Engineer: The target is a DUF3168 domain-containing protein: MVDIKQIYFDLGNAVKGICDKVYPRNRPKAVDTKIGSYIVVSLPYSIRNNEMNYDGSYNDYTTTIQIEVYVRDKASSANPNGFSPSEMDKKVKAVLERFPISTDNIIVTRPNVAIQADDGAGFSVTIIQGRLRTR

The starting design is a 71-residue minibinder: GEEEYEFEEEFDMSMSEEDLYDEFMLAMMSFVFNFPGLNISFEEFRRAFREFIARGGTGRQRFVYRVRVPQ

Folding the sequences together gives this model.
């Protein structure tokens, strides 16, 4: 059985250095005011204890992963809502450039920008999805 | 020279070992992800957890992890 913590570990290491912080699984309840950007690596779909067999004859595991990019809104006269599209674009580009994410344990391919939104709490969010397969 | 990194966290030893493993590993990941130049293997985290559990104790127990990296 795949150790889910190994997946979070590999995903987080693959994207560190792009934003101020990386968090596994869940966004933090509170974010230090010094942090202007962060990433959450998440597995939004269920992972069962039993093997998931796509074709019935292999013990391959595949799922969709998410890399959530958060950038703190910065209000200005030119952007009174605080969103900074150019900073978000830089962070998203940097994440996309890390694909394929390949380690001894996983490969993640086919990155796709799925959702861009405002979280209503001072950050803008871009959700990047990728397709994970275990080795 | 050397750079020293320190992680310190308290864990409730009344929790099941499975729940302790989850909390411990996620806390250590958050620590490592905060320092892009710090490369600690997943197996080192697992070894650290096994040593912490083997130490034993009751109630809230403090775990301290220090690593020095040549510069």
């Amino acid at each position: 059985m795949v150790d889910i913590k190994q997946i979070y570990f590999d995903l987080g290491n693959a994207v560190k250095g792009i934003c101020d912080k990386v968090y596994p699984r869940n966004r933090p309840k509170a974010v230090d005011t010094k942090i202007g950007s962060y990433i959450v690596v998440s597995l939004p779909y269920s992972i069962r204890n039993n093997e998931m067999n796509y074709d019935g004859s292999y013990n391959d595991y595949t799922t969709t992963i998410q890399i959530e990019v958060y950038v703190r809104d910065k209000a200005s006269s030119a952007n009174p809502n605080g969103f900074s599209p150019s900073e978000m674009d830089k962070k998203v580009k940097a994440v996309l450039e890390r694909f394929p994410i390949s380690t001894d344990n996983i490969i993640v391919t086919r990155p796709n920008v799925a959702i861009q939104a405002d979280d209503g709490a001072g950050f803008s969010v871009t959700i990047i999805q990728g397709r994970l397969r275990t080795r | 020279g050397e750079e020293e990194y320190e992680f310190e966290e308290e864990f409730d030893m009344s929790m099941s070992e499975e729940d302790l493993y989850d909390e411990f590993m996620l806390a250590m990941m958050s620590f490592v992800f905060n320092f892009p130049g710090l490369n600690i293997s997943f197996e080192e985290f697992r070894r650290a957890f096994r040593e912490f559990i083997a130490r034993g104790g009751t109630g809230r127990q403090r775990f301290v992890y220090r690593v020095r990296v040549p510069q």

Where do they meet?

Analyst: The site spans target helix residues K5, Q6, Y8, F9, G12 and N13, strand residues K21 through P24, and loop residues D3, K16, D20 and R25. Binder helix 1, including M29 and F33, makes most contacts, while helix 2 adds F42 and F45. All structures and binding outcomes here are computed, and none has been measured.

Engineer: With the starting design as the reference, what does F45I do?

Analyst: F45I is expected to enhance affinity. Both side chains pack from helix 2 against target F9. The smaller, branched isoleucine may fit that ring better, though the contacts show no clear reason. This design becomes the reference.

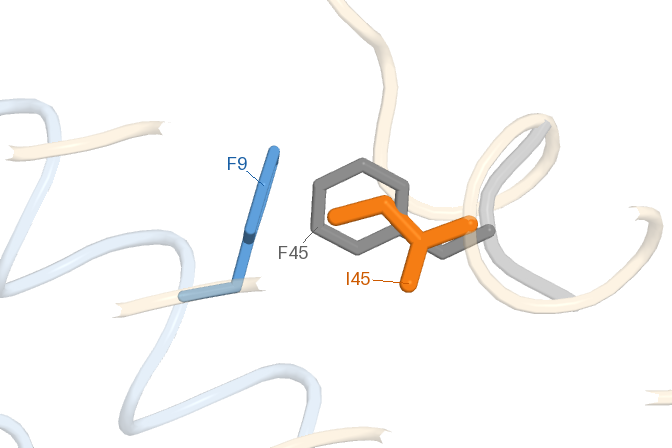
F45I beside target F9, with the old side chain gray, the new one orange and target residues blue. In every panel, a dashed line is a polar contact in that particular model; the text counts only contacts that most of the models share.

Engineer: What about F42L, on the same helix?

Analyst: F42L leaves predicted affinity about the same. Leucine keeps the packing on target Q6 and F9 but loses K5, so the aromatic ring seems dispensable. The reference stays.

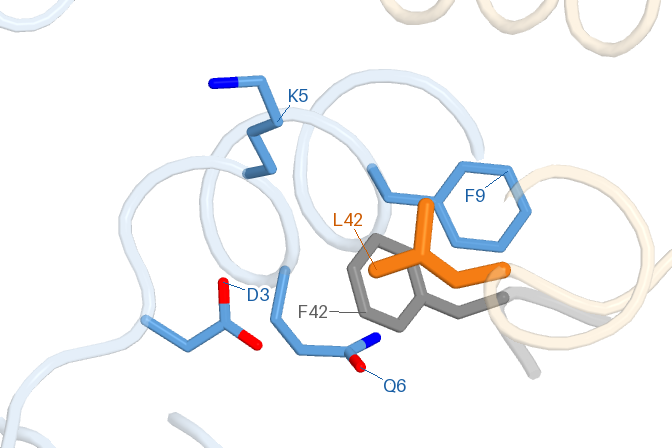
F42L with target D3, K5, Q6 and F9.

Engineer: And S30D, in helix 1?

Analyst: S30D is expected to reduce affinity, and is dropped. Serine only grazes target V22, Y23 and P24, and aspartate grazes just the first two. Binder D22 gains a salt bridge to target R25, but the short carboxylate may sit near the strand without useful packing.

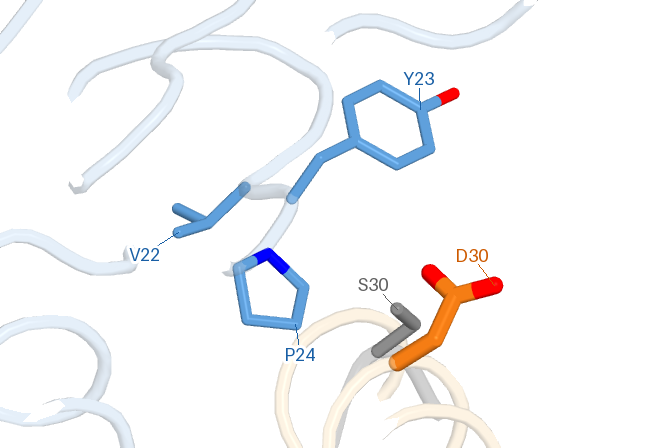
S30D with target V22, Y23 and P24.

Engineer: How does T58E fare?

Analyst: No real change in affinity is expected from T58E. Neither residue at this binder loop position makes steady contact with the target. Threonine stays.

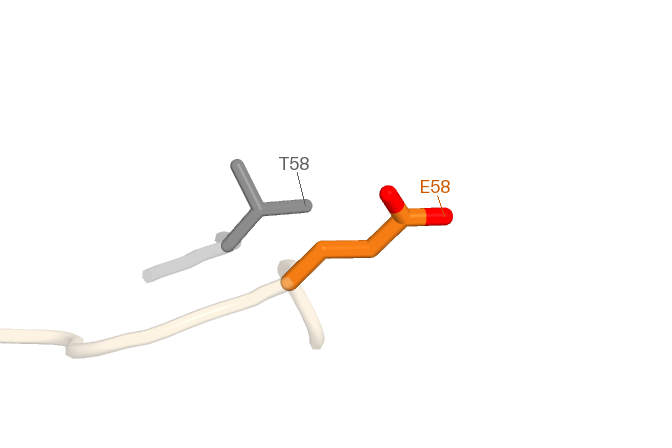
T58E, with no target residue near enough to draw.

Engineer: What happens with S30E?

Analyst: S30E should enhance affinity, by the predictions. Glutamate packs on target Y23, which serine only brushes, and its extra methylene plausibly supplies reach that aspartate lacks. The bridge from binder D22 to target R25 appears too, but it also does with S30D. The reference now carries F45I+S30E.

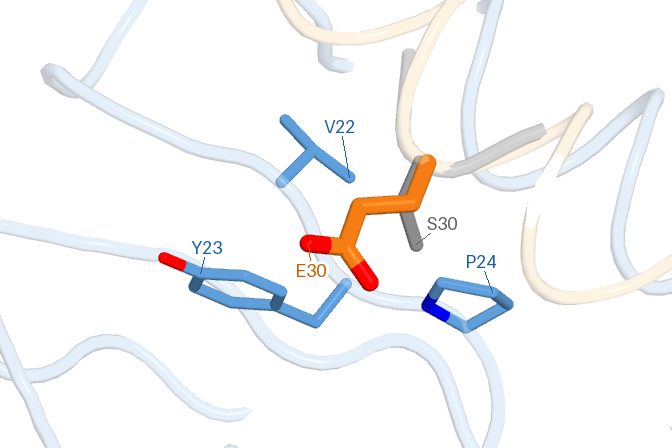
S30E with target V22, Y23 and P24.

Engineer: What does D22Y do in helix 1?

Analyst: The expected effect of D22Y is reduced affinity. Aspartate forms salt bridges with target K5 and R25, whereas tyrosine only packs against them. Losing the negative charge beside two positive side chains is the likely cost, so D22 stays.

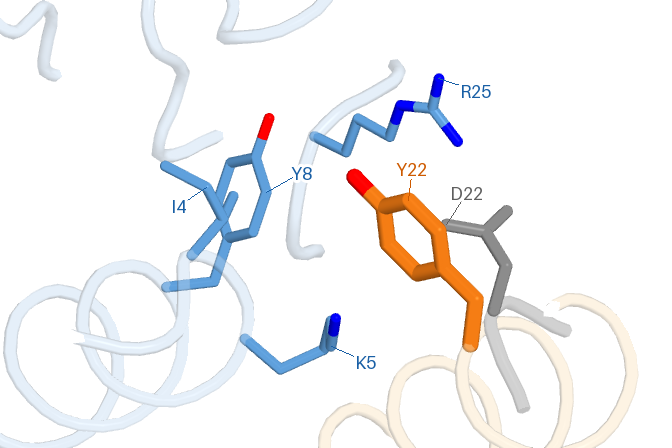
D22Y with target I4, K5, Y8 and R25.

Engineer: How about L26F+F42L+R46K?

Analyst: Expected affinity holds about level with L26F+F42L+R46K. Binder F26 adds target Y8 to leucine's contacts with K5, P24 and R25, L42 keeps phenylalanine's partners, and K46 gains a salt bridge to target D3. Binder Y21 loses its hydrogen bond to target D3, and binder D22 its bridge to R25, perhaps offsetting those gains. The reference is unchanged.

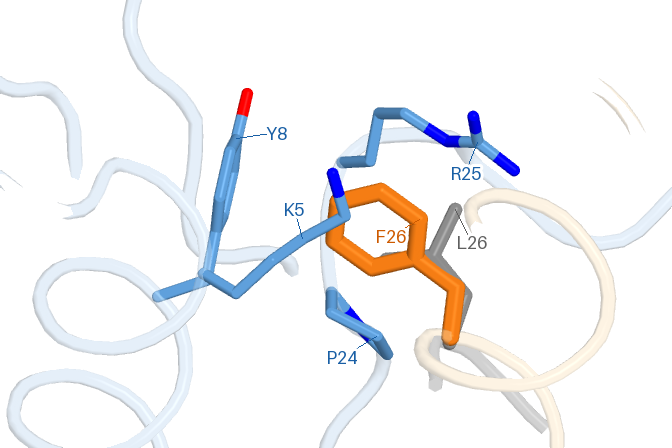
The L26F substitution with target K5, Y8, P24 and R25.

Engineer: And L26Y+M29E+E30I?

Analyst: L26Y+M29E+E30I is expected to reduce affinity sharply, and is discarded. Binder positions 26 and 29 retain only target P24, losing K5, Y8, F9 and R25 between them, while I30 still packs on target Y23. A charge in methionine's largely hydrophobic spot is a plausible cause, but the substitutions cannot be separated.

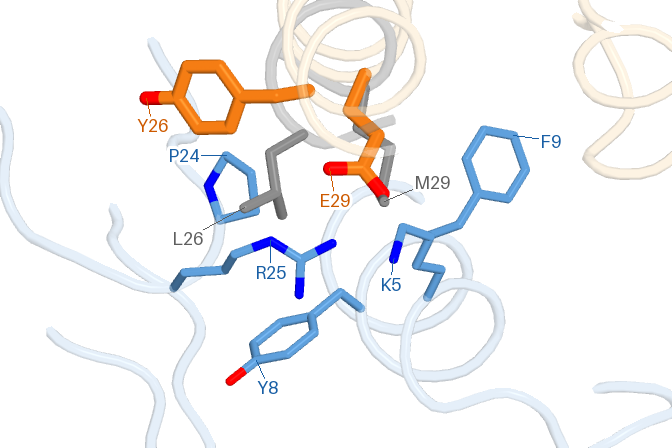
M29E and L26Y with target K5, Y8, F9, P24 and R25.

Engineer: What comes of Y21R+D22Y+M29D?

Analyst: A large reduction in affinity is expected for Y21R+D22Y+M29D. No reliable binding arrangement emerges, so the new contacts are unknown. The original three residues all touch target K5, and M29 also covers Y8, F9 and P24. D22Y is unfavorable alone, but the other two shares are unclear. The reference stands.

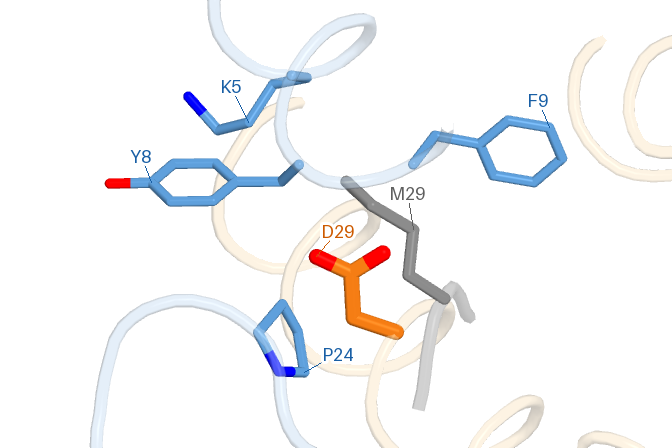
M29D laid onto the earlier design's pose, with target K5, Y8, F9 and P24.

Engineer: What does L26F do by itself?

Analyst: L26F alone makes little difference to predicted affinity. The larger ring again reaches target Y8, while binder D22 loses its packing on target K5 and its bridge to R25. These may cancel, and leucine stays.

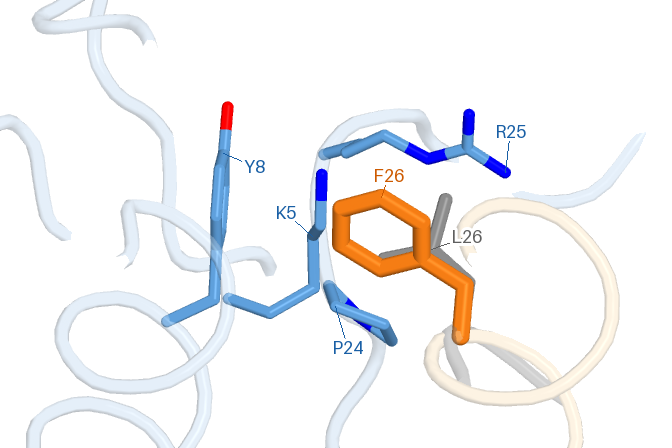
L26F with target K5, Y8, P24 and R25.

Engineer: And R46K by itself?

Analyst: With R46K, affinity is expected to stay about the same. The positive charge on helix 2 is preserved, and neither side chain steadily touches the target here. It is not kept.

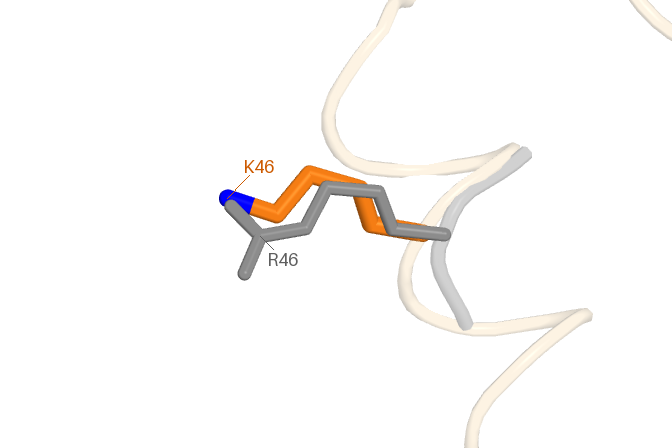
R46K, with no target residue close enough to show.

Engineer: How does L26F+F35N+F42L compare?

Analyst: L26F+F35N+F42L is expected to enhance affinity. Binder F26 adds target Y8, and L42 keeps K5, Q6 and F9. In the binder loop, F35 only skims target K16, and N35 has no steady contact. Binder V32 gains packing on target F9, and R46 a salt bridge to target D3, although the Y21 hydrogen bond to D3 and the D22 bridge to R25 go. Making a little-used hydrophobic side chain polar may help, but no design isolates F35N. All three join the reference.

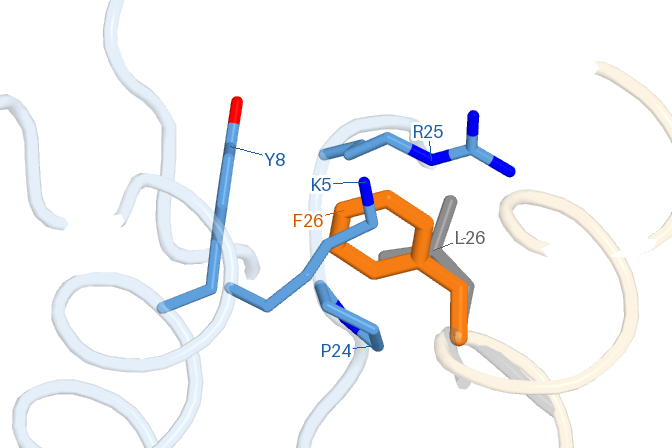
The L26F substitution beside target K5, Y8, P24 and R25.

Engineer: What about N34F, in helix 1?

Analyst: Predicted affinity falls with N34F. Asparagine packs on target K21 and hydrogen-bonds to the backbone of V22. Phenylalanine keeps K21 and adds Y23, but its ring cannot make that bond, which probably matters more. N34 stays.

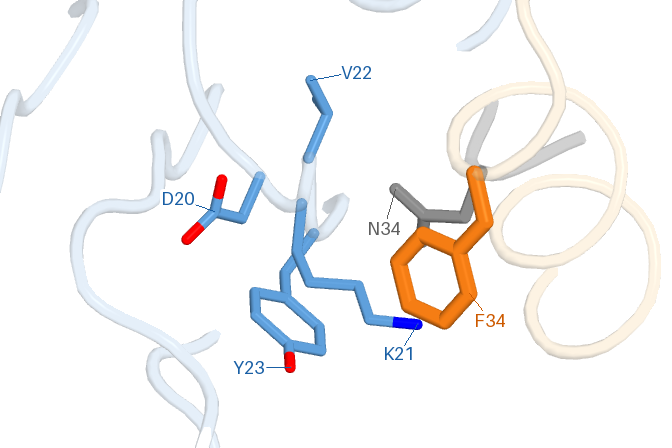
N34F with target D20, K21, V22 and Y23.

Engineer: What does R46K do in this reference?

Analyst: Here R46K is expected to leave affinity essentially unchanged. Lysine forms the same salt bridge to target D3 as arginine, suggesting that either positive side chain serves. Arginine remains.

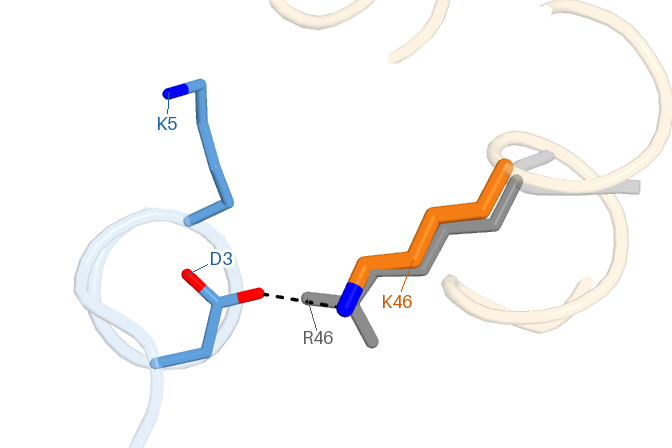
R46K with target D3 and K5.

Engineer: And Y21W, in helix 1?

Analyst: Y21W is expected to reduce affinity greatly. Both rings pack on target K5. Binder L42 loses its K5 contact, but other packing is gained, so the contacts do not explain a drop this large. The bulkier indole may fit poorly, and tyrosine stays.

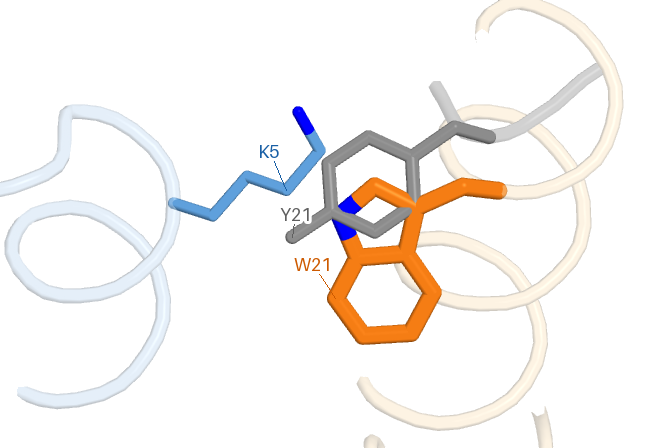
Y21W beside target K5.

Engineer: What happens with E30S?

Analyst: E30S leaves expected affinity about where it is. Packing on target Y23 gives way to light contact with V22, Y23 and P24, while binder M29 regains target P24. Glutamate's earlier advantage seems to depend on the surrounding residues. The reference keeps E30.

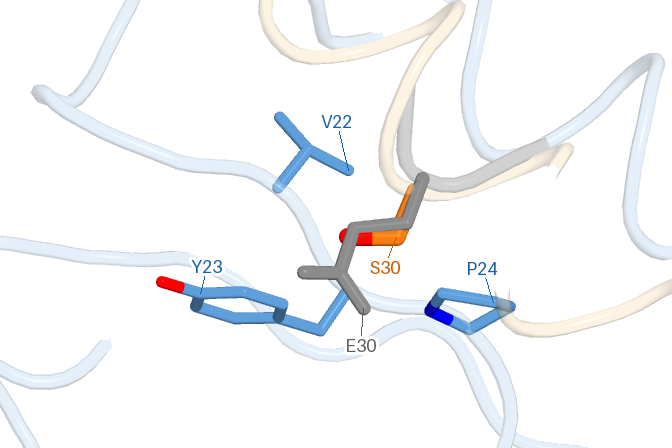
E30S with target V22, Y23 and P24.

Engineer: Which design is best overall?

Analyst: The one carrying L26F+S30E+F35N+F42L+F45I, which has a confidently modelled interface and is expected to enhance affinity greatly over the start: GEEEYEFEEEFDMSMSEEDLYDEFMFAMMEFVFNNPGLNISLEEIRRAFREFIARGGTGRQRFVYRVRVPQ

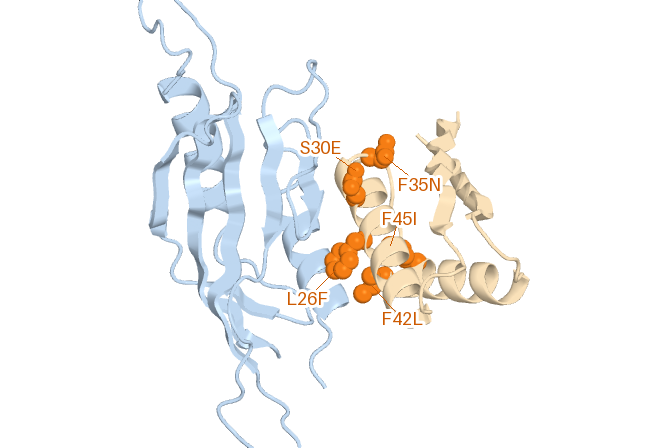
The final complex, with the target pale blue, the binder pale orange and side chains that differ from the start as orange spheres.

Engineer: So what does this target want from a binder?

Analyst: The predictions favor hydrophobic packing over target K5, Y8, F9 and P24, supplied by binder M25, F26, M29, V32, F33 and L42. Leucine or phenylalanine serves at binder positions 26 and 42, and isoleucine is preferred to phenylalanine at 45.

Around that core, they favor binder Y21 against target K5, acidic D22 paired with that lysine, and N34 hydrogen-bonded to the target V22 backbone. Arginine or lysine at binder 46 can pair with target D3. Glutamate at binder 30 reaches target Y23, though serine does about as well in the final setting.

They disfavor tryptophan at binder 21, tyrosine at 22, aspartate at 30 and phenylalanine at 34. Acidic residues at binder 29 also look risky, although they appear only alongside other substitutions.